Mutating a minibinder against a Parcubacteria metallopeptidase domain

The surface this binder covers is made mostly of loops, with a few strand and helix residues among them, and it offers aromatic rings, charged side chains and exposed backbone. It belongs to a peptidase M10 metallopeptidase domain-containing protein from the Parcubacteria group. All structures and binding effects here are a prediction model's best guesses, and none is measured.

The target sequence, which may be one domain of the protein: MRWGGSTRYSTQWNAGISTWNALGRISIAPDTIWTYEDLRVSDVSIPDSGWSGRYRNSVGADTLQLNIFYMNRVTSARKQNIITHELGHALGLAHSISGNIMYASPITQTSLGTQDVSDYNYLWGI

The starting binder, 63 residues long: VSHYSLSQRFVRTASLAKKLFRKLLEEAAERGEISEETARRLFEAFIEFRFRILELIEREERR

The binder meets the target with two helices. Each variant is made from the running best, initially this starting design, and replaces it only if predicted to bind better.

The first mutation is R22S. In binder helix 1, R22 forms a salt bridge with target D38, hydrogen bonds to the backbone of target Y36, and lies against target W34 and the like-charged R2. Applied to the running best, R22S is predicted to disfavor binding. The variant cannot be placed reliably on the target; serine is probably too short to replace those contacts.

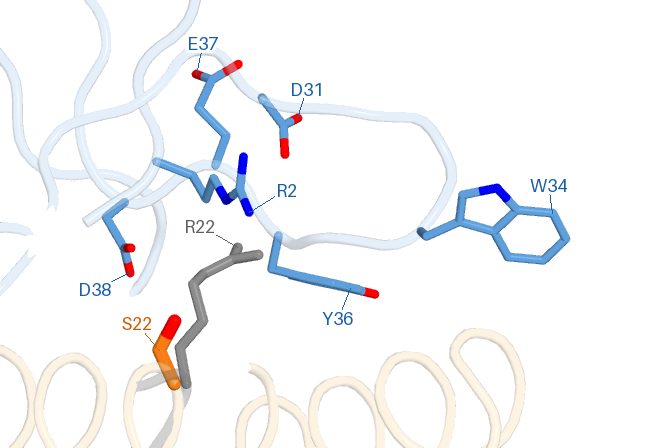
R22S, with the old side chain in gray, the new one in orange, and target residues including R2, W34, Y36 and D38 in blue. Dashes in these pictures mark polar contacts in a single prediction; only those that persist from model to model count as bonds in the text.

One turn along the helix, E26R replaces a glutamate that pairs with target R2 and rests on target W34. With this mutation, the binder is expected to bind less strongly. No dependable complex emerges, but repulsion between the new arginine and target R2 is a plausible cause.

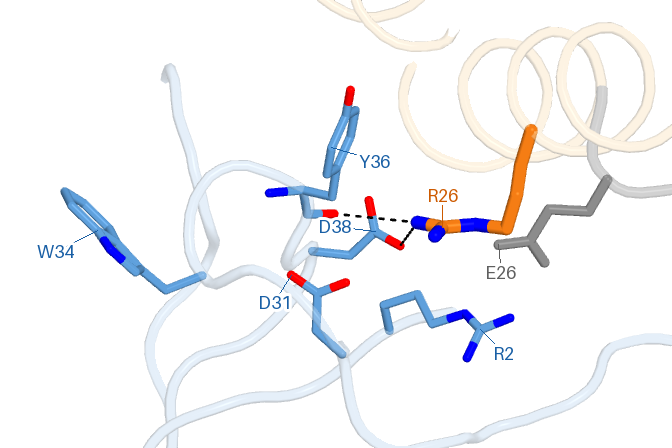
E26R near target R2 and W34.

R22H and F51M come together, changing the partner of target D38 and a helix 2 phenylalanine that touches target V59. The predicted verdict is neutral. H22 hydrogen bonds to target D38 and contacts target R2 and Y36, while M51 still meets target V59. Each replacement seems to do enough of the old job.

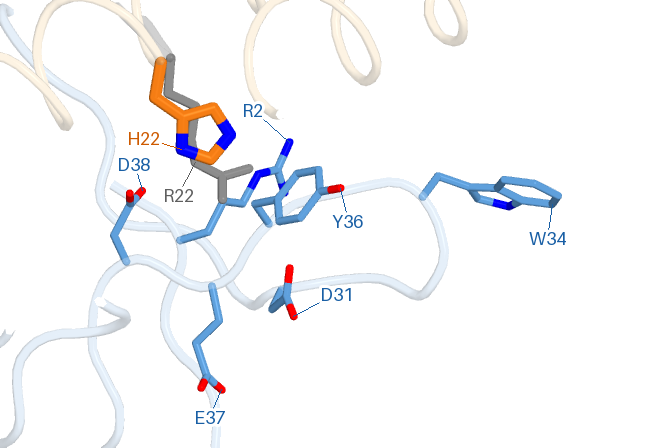
R22H among target R2, Y36 and D38.

E26W and R40V alter two residues that touch target W34, the first also paired with target R2. Applied to the running best, they disfavor binding in the model. The binder's placement becomes uncertain. Tryptophan may crowd the site or valine may leave a gap, and this variant cannot separate the two.

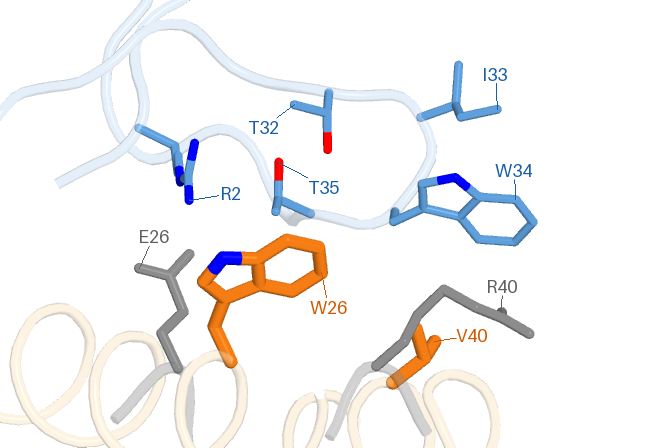
E26W and R40V around target R2, W34 and T35.

R22E and K23D reverse two charges, one beside target D38 and one on a lysine that reaches target I26 and the backbone of target R25. So mutated, the binder is predicted to bind more weakly. There is no trustworthy arrangement to inspect, though added acids near target D38 would likely be repelled.

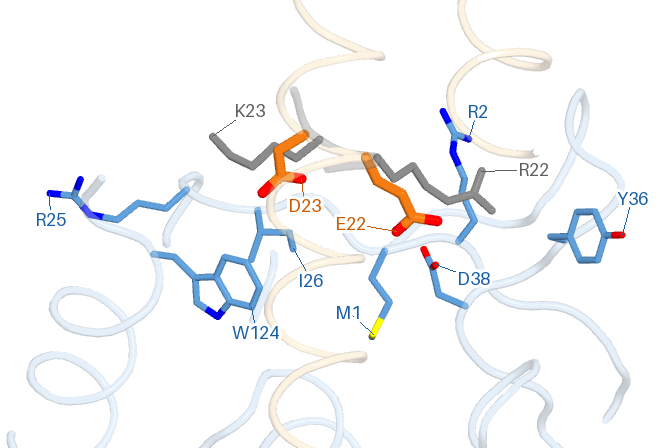
R22E and K23D laid onto the earlier design's pose, with target R2, R25, I26 and D38.

S15A removes a hydroxyl that bonds to target D62, and E26R again changes the partner of target R2. The computed verdict is a loss. The model settles on no clear binding mode. Since E26R alone does the same, we learn little about S15A.

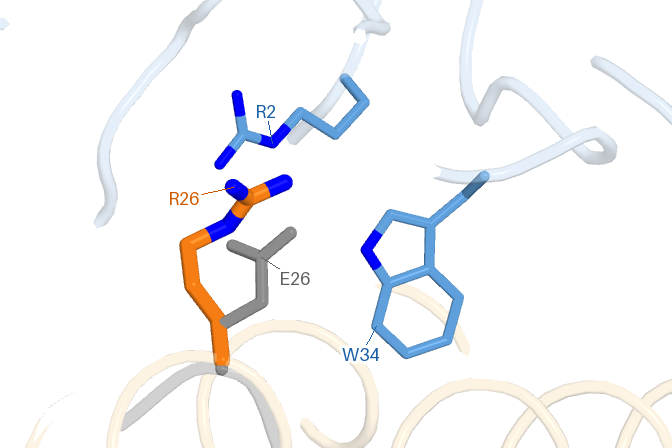
E26R laid onto the earlier design's pose, beside target R2 and W34.

E26M puts a flexible, uncharged side chain where glutamate meets target R2 and W34. On the running best, it is predicted to be binding-neutral. M26 gives up the salt bridge but stays against target W34. The bridge therefore looks dispensable, which suggests that the trouble with E26R lies in what arginine brings.

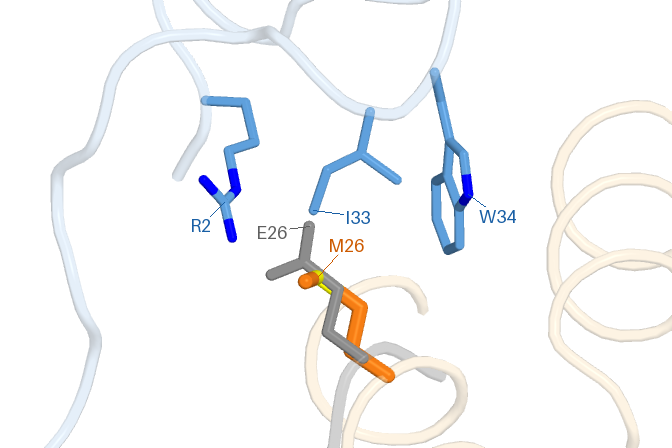
E26M with target R2, I33 and W34.

R12Q shortens a helix 1 residue that leans on target N57. The mutated binder is expected to bind about as strongly. Q12 only grazes that asparagine, while binder V11 gains contact with target V59 and binder L20 loses target I26. The arginine apparently contributes little.

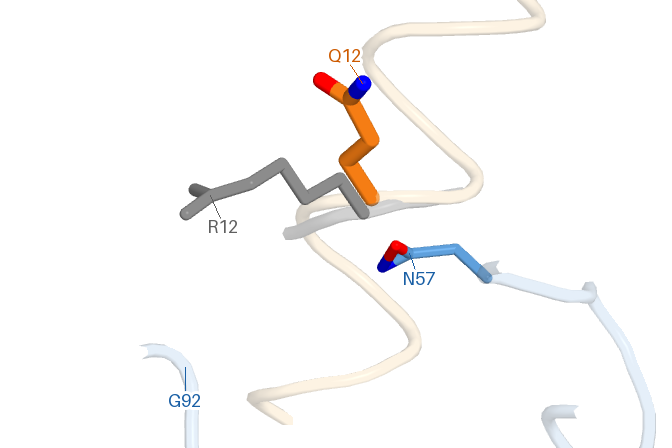
R12Q with target N57 and G92.

R12T and R22K change the neighbors of target N57 and D38, respectively. The predicted verdict is a loss. The complex is too uncertain to read. Lysine keeps the charge but lacks arginine's broad hydrogen-bonding group, which may matter, although threonine, a poor helix former, could also be responsible.

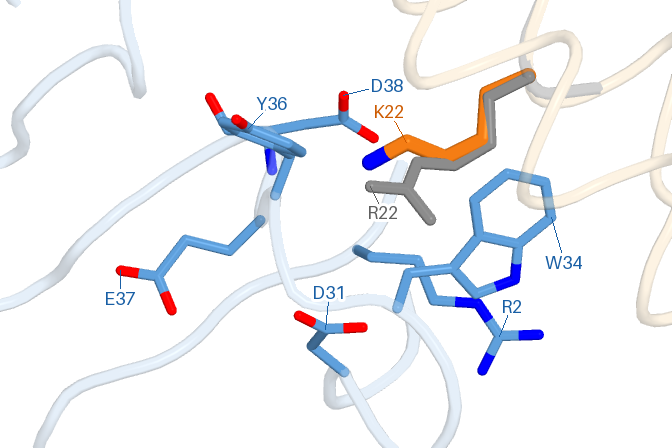
R22K laid onto the earlier design's pose, near target W34, Y36 and D38.

V11R replaces a valine lying on target N57 and S58, and R22S again removes the arginine at target D38. Together they are predicted to disfavor binding. The binder finds no convincing position, as with R22S alone, so the effect of V11R stays hidden.

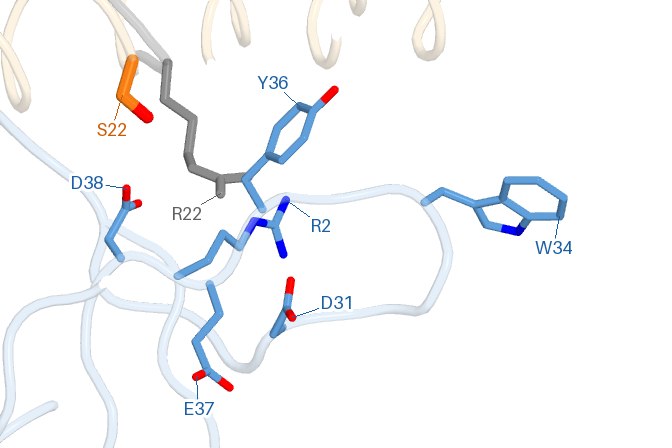
R22S with target R2, W34, Y36 and D38.

L20R changes a helix 1 leucine that sits against target W124 and I126. With this mutation, the binder is predicted to bind more strongly, and the variant becomes the running best. R20 keeps the tryptophan contact and hydrogen bonds to the backbone of target L123. Arginine probably suits this spot because its long stem can cover a ring while its tip reaches a carbonyl. Elsewhere, binder K18 gains a bond to the backbone of target S58, and binder E36 meets target W34.

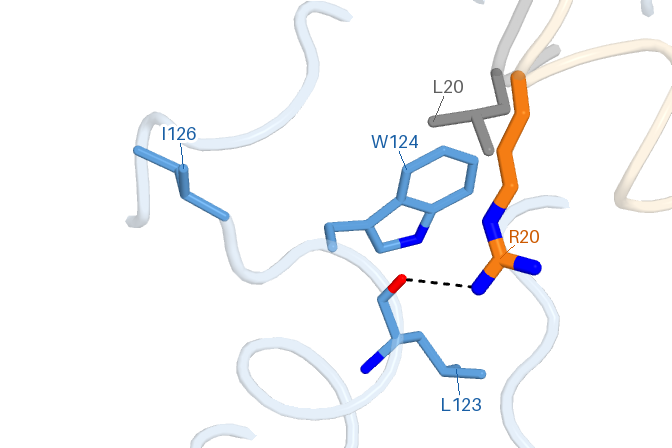
L20R beside target L123, W124 and I126.

R12Q, next to target N57, now comes with K18R. In the running best, K18 pairs with target D62 and bonds to the backbone of target S58 and G60. The computed verdict is a gain, and both mutations are carried forward. Q12 rests on target N57, while R18 forms salt bridges with target D38 and D62 and bonds to the former's backbone. Because R12Q alone is neutral in an earlier background, K18R is the likelier cause, perhaps because its forked tip spans both acids.

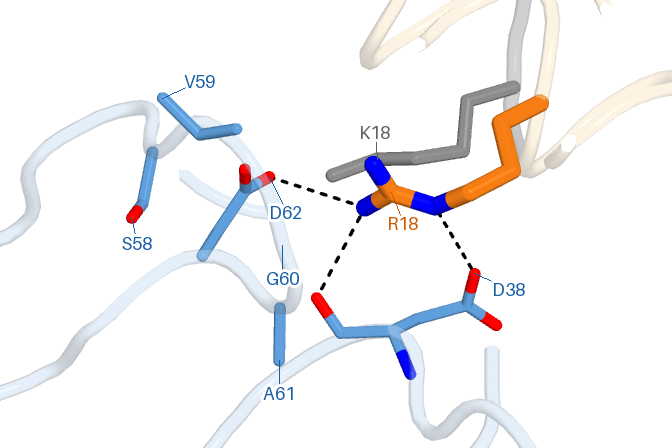
K18R with target D38, S58, G60 and D62.

Q12S and S15N alter the glutamine touching target N57 and a serine that now hydrogen bonds to target N57 and D62. Applied to the running best, they are predicted to disfavor binding. S12 hardly reaches the target, N15 bonds to target Y55 and D62 and touches target N57, and binder R22 loses packing against target D38 while pairing with target D31. With contacts both gained and lost, the cause is unclear.

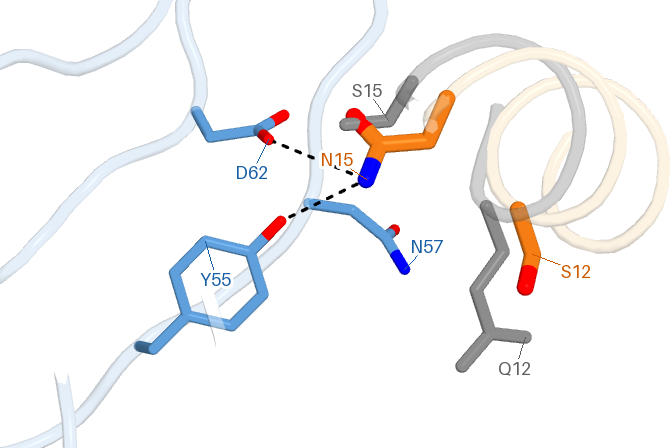
S15N and Q12S near target Y55, N57 and D62.

R41E reverses the charge of a helix 2 residue with no lasting target contact. This binder is expected to bind about as strongly, so the mutation is left behind. E41 also makes no steady contact, which presumably explains the indifference.

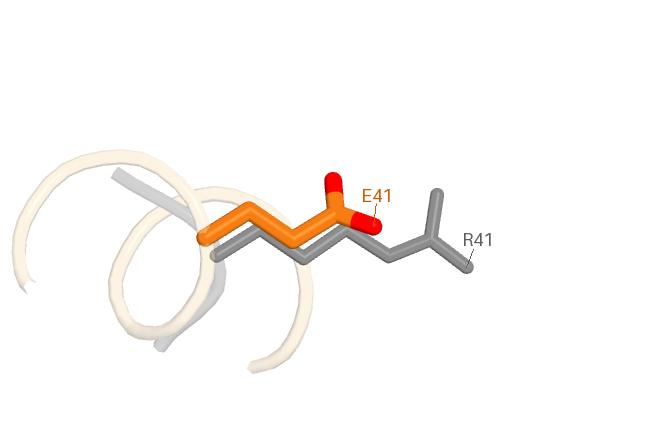
R41E, with no target residue close enough to draw.

V11H and I47Q replace two hydrophobic residues, the first on target N57 and S58 and the second on target Y36. The predicted verdict is a loss. H11 keeps its contacts, adds target V59 and bonds to the backbone of target S58, whereas Q47 leaves the tyrosine and only brushes target V59 and G60. Uncovering the ring may cost more than the new bond returns, but neither mutation is tested alone.

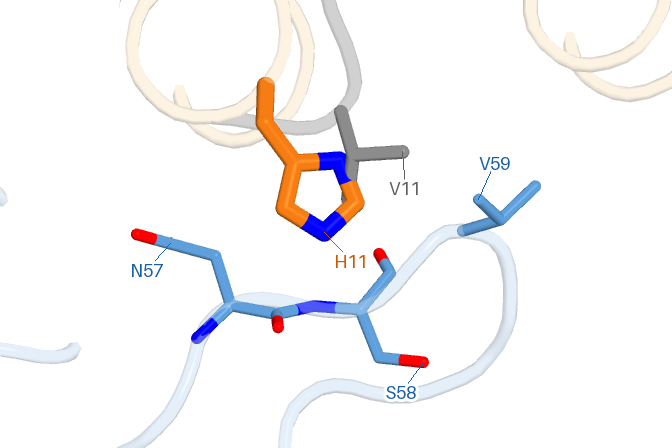
V11H against target N57, S58 and V59.

R22M and F51E change the arginine spanning target R2, W34, Y36 and D38 and the phenylalanine on target V59. In the model, the pair is binding-neutral and is not kept. M22 rests on target Y36, E51 scarcely meets target V59, and binder R18 gains contact with target Y36. A salt bridge from position 22 thus seems optional here, possibly because binder R18 also engages target D38.

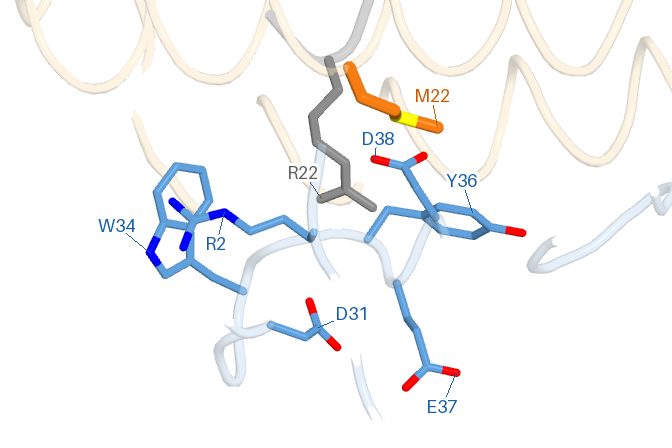
R22M among target W34, Y36 and D38.

T13I changes a helix 1 residue without steady target contact, and R50L replaces a helix 2 arginine bonded to the backbone of target V59. With both, the binder is predicted to bind more strongly, and it becomes the running best. I13 still has no regular partner, and L50 packs against target V59. Binder R18 gains bonds to the backbone of target S58 and V59 and touches target G60, while binder Q12 lets go of target N57. A snugger hydrophobic fit or a steadier helix could each contribute, so the credit stays with the pair.

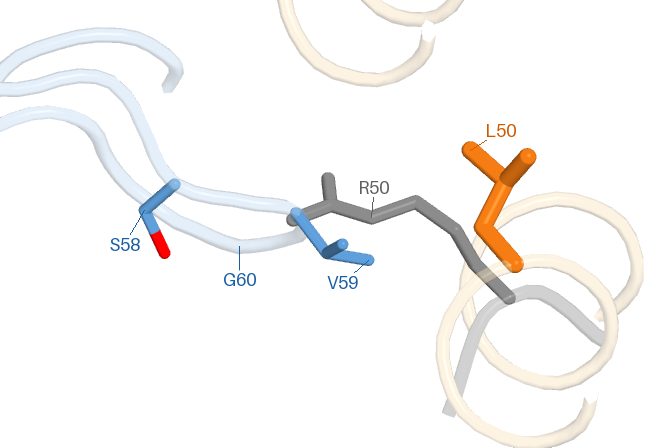
R50L beside target S58, V59 and G60.

V11G removes the side chain on target N57 and S58, and R22I replaces the arginine reaching target R2, W34, Y36 and D38. The computed verdict is a loss. G11 makes only faint contact and I22 retains just target Y36, although binder F10 and A14 now meet target V59. Lost contacts and glycine's tendency to loosen helices are both plausible reasons.

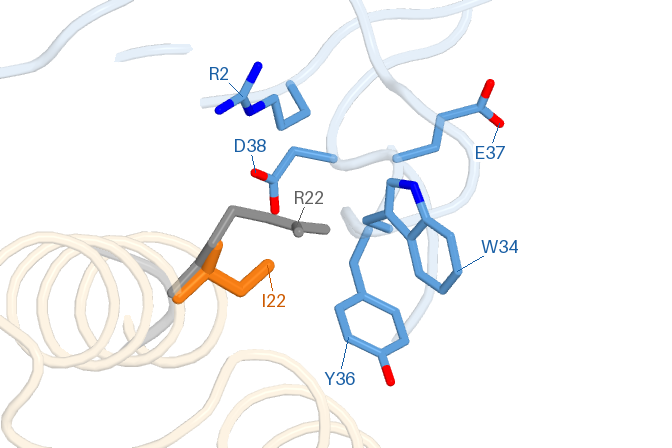
R22I with target R2, W34, Y36 and D38.

R40Q and F43M alter an arginine that now only skims target W34 and T35 and a phenylalanine lying on target W34 and Y36. Applied to the running best, they are predicted to be binding-neutral and are not kept. Q40 touches target W34 and bonds to its backbone, while M43 has no stable contact. One change may offset the other.

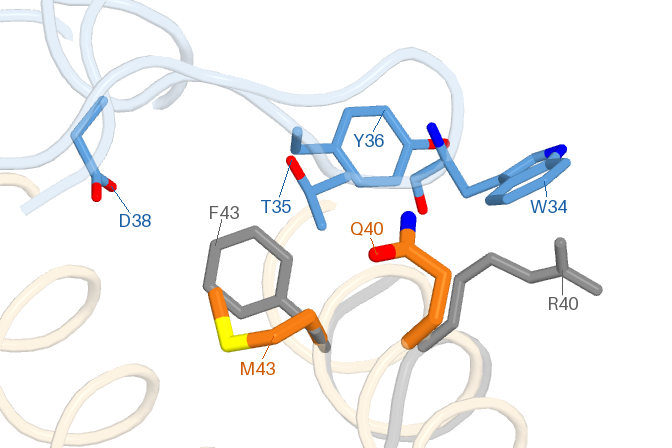
R40Q and F43M near target W34, T35 and Y36.

The best design overall carries R12Q, T13I, K18R, L20R and R50L. It is predicted to bind far better than the start, and its interface is modelled with confidence.

Its sequence: VSHYSLSQRFVQIASLARKRFRKLLEEAAERGEISEETARRLFEAFIEFLFRILELIEREERR

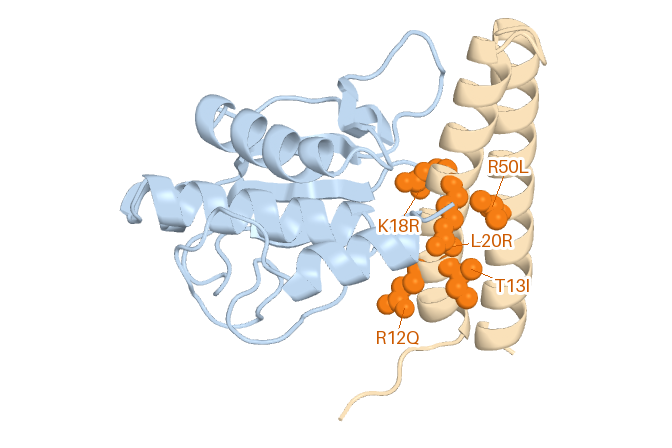
The final complex, with the target in pale blue, the binder in pale orange, and side chains that differ from the start as orange spheres.

The predictions favor a binder whose first helix brings long, basic side chains to target D38 and D62. Binder R18 spans both acids and the nearby loop backbone, supported by K19, which is never varied, and the small, polar S15. At position 20, arginine is preferred to leucine, reaching target backbone while still covering target W124. Arginine also suits position 22, where histidine and methionine are tolerated in paired mutations. Position 26 accepts glutamate or methionine against target W34.

On the second helix, the favored design is largely hydrophobic where it meets the target. Binder F43 and I47 cover the patch formed by target W34 and Y36, and binder L50, F51 and L54 gather around target V59, with V11 from the first helix on the same loop. The predictions argue most directly against serine at binder position 22 and arginine at 26. Less certainly, since the evidence comes from pairs, they discourage acids at 22 and 23, lysine or isoleucine at 22, tryptophan at 26, asparagine at 15, and giving up the hydrophobic side chains at 11 and 47.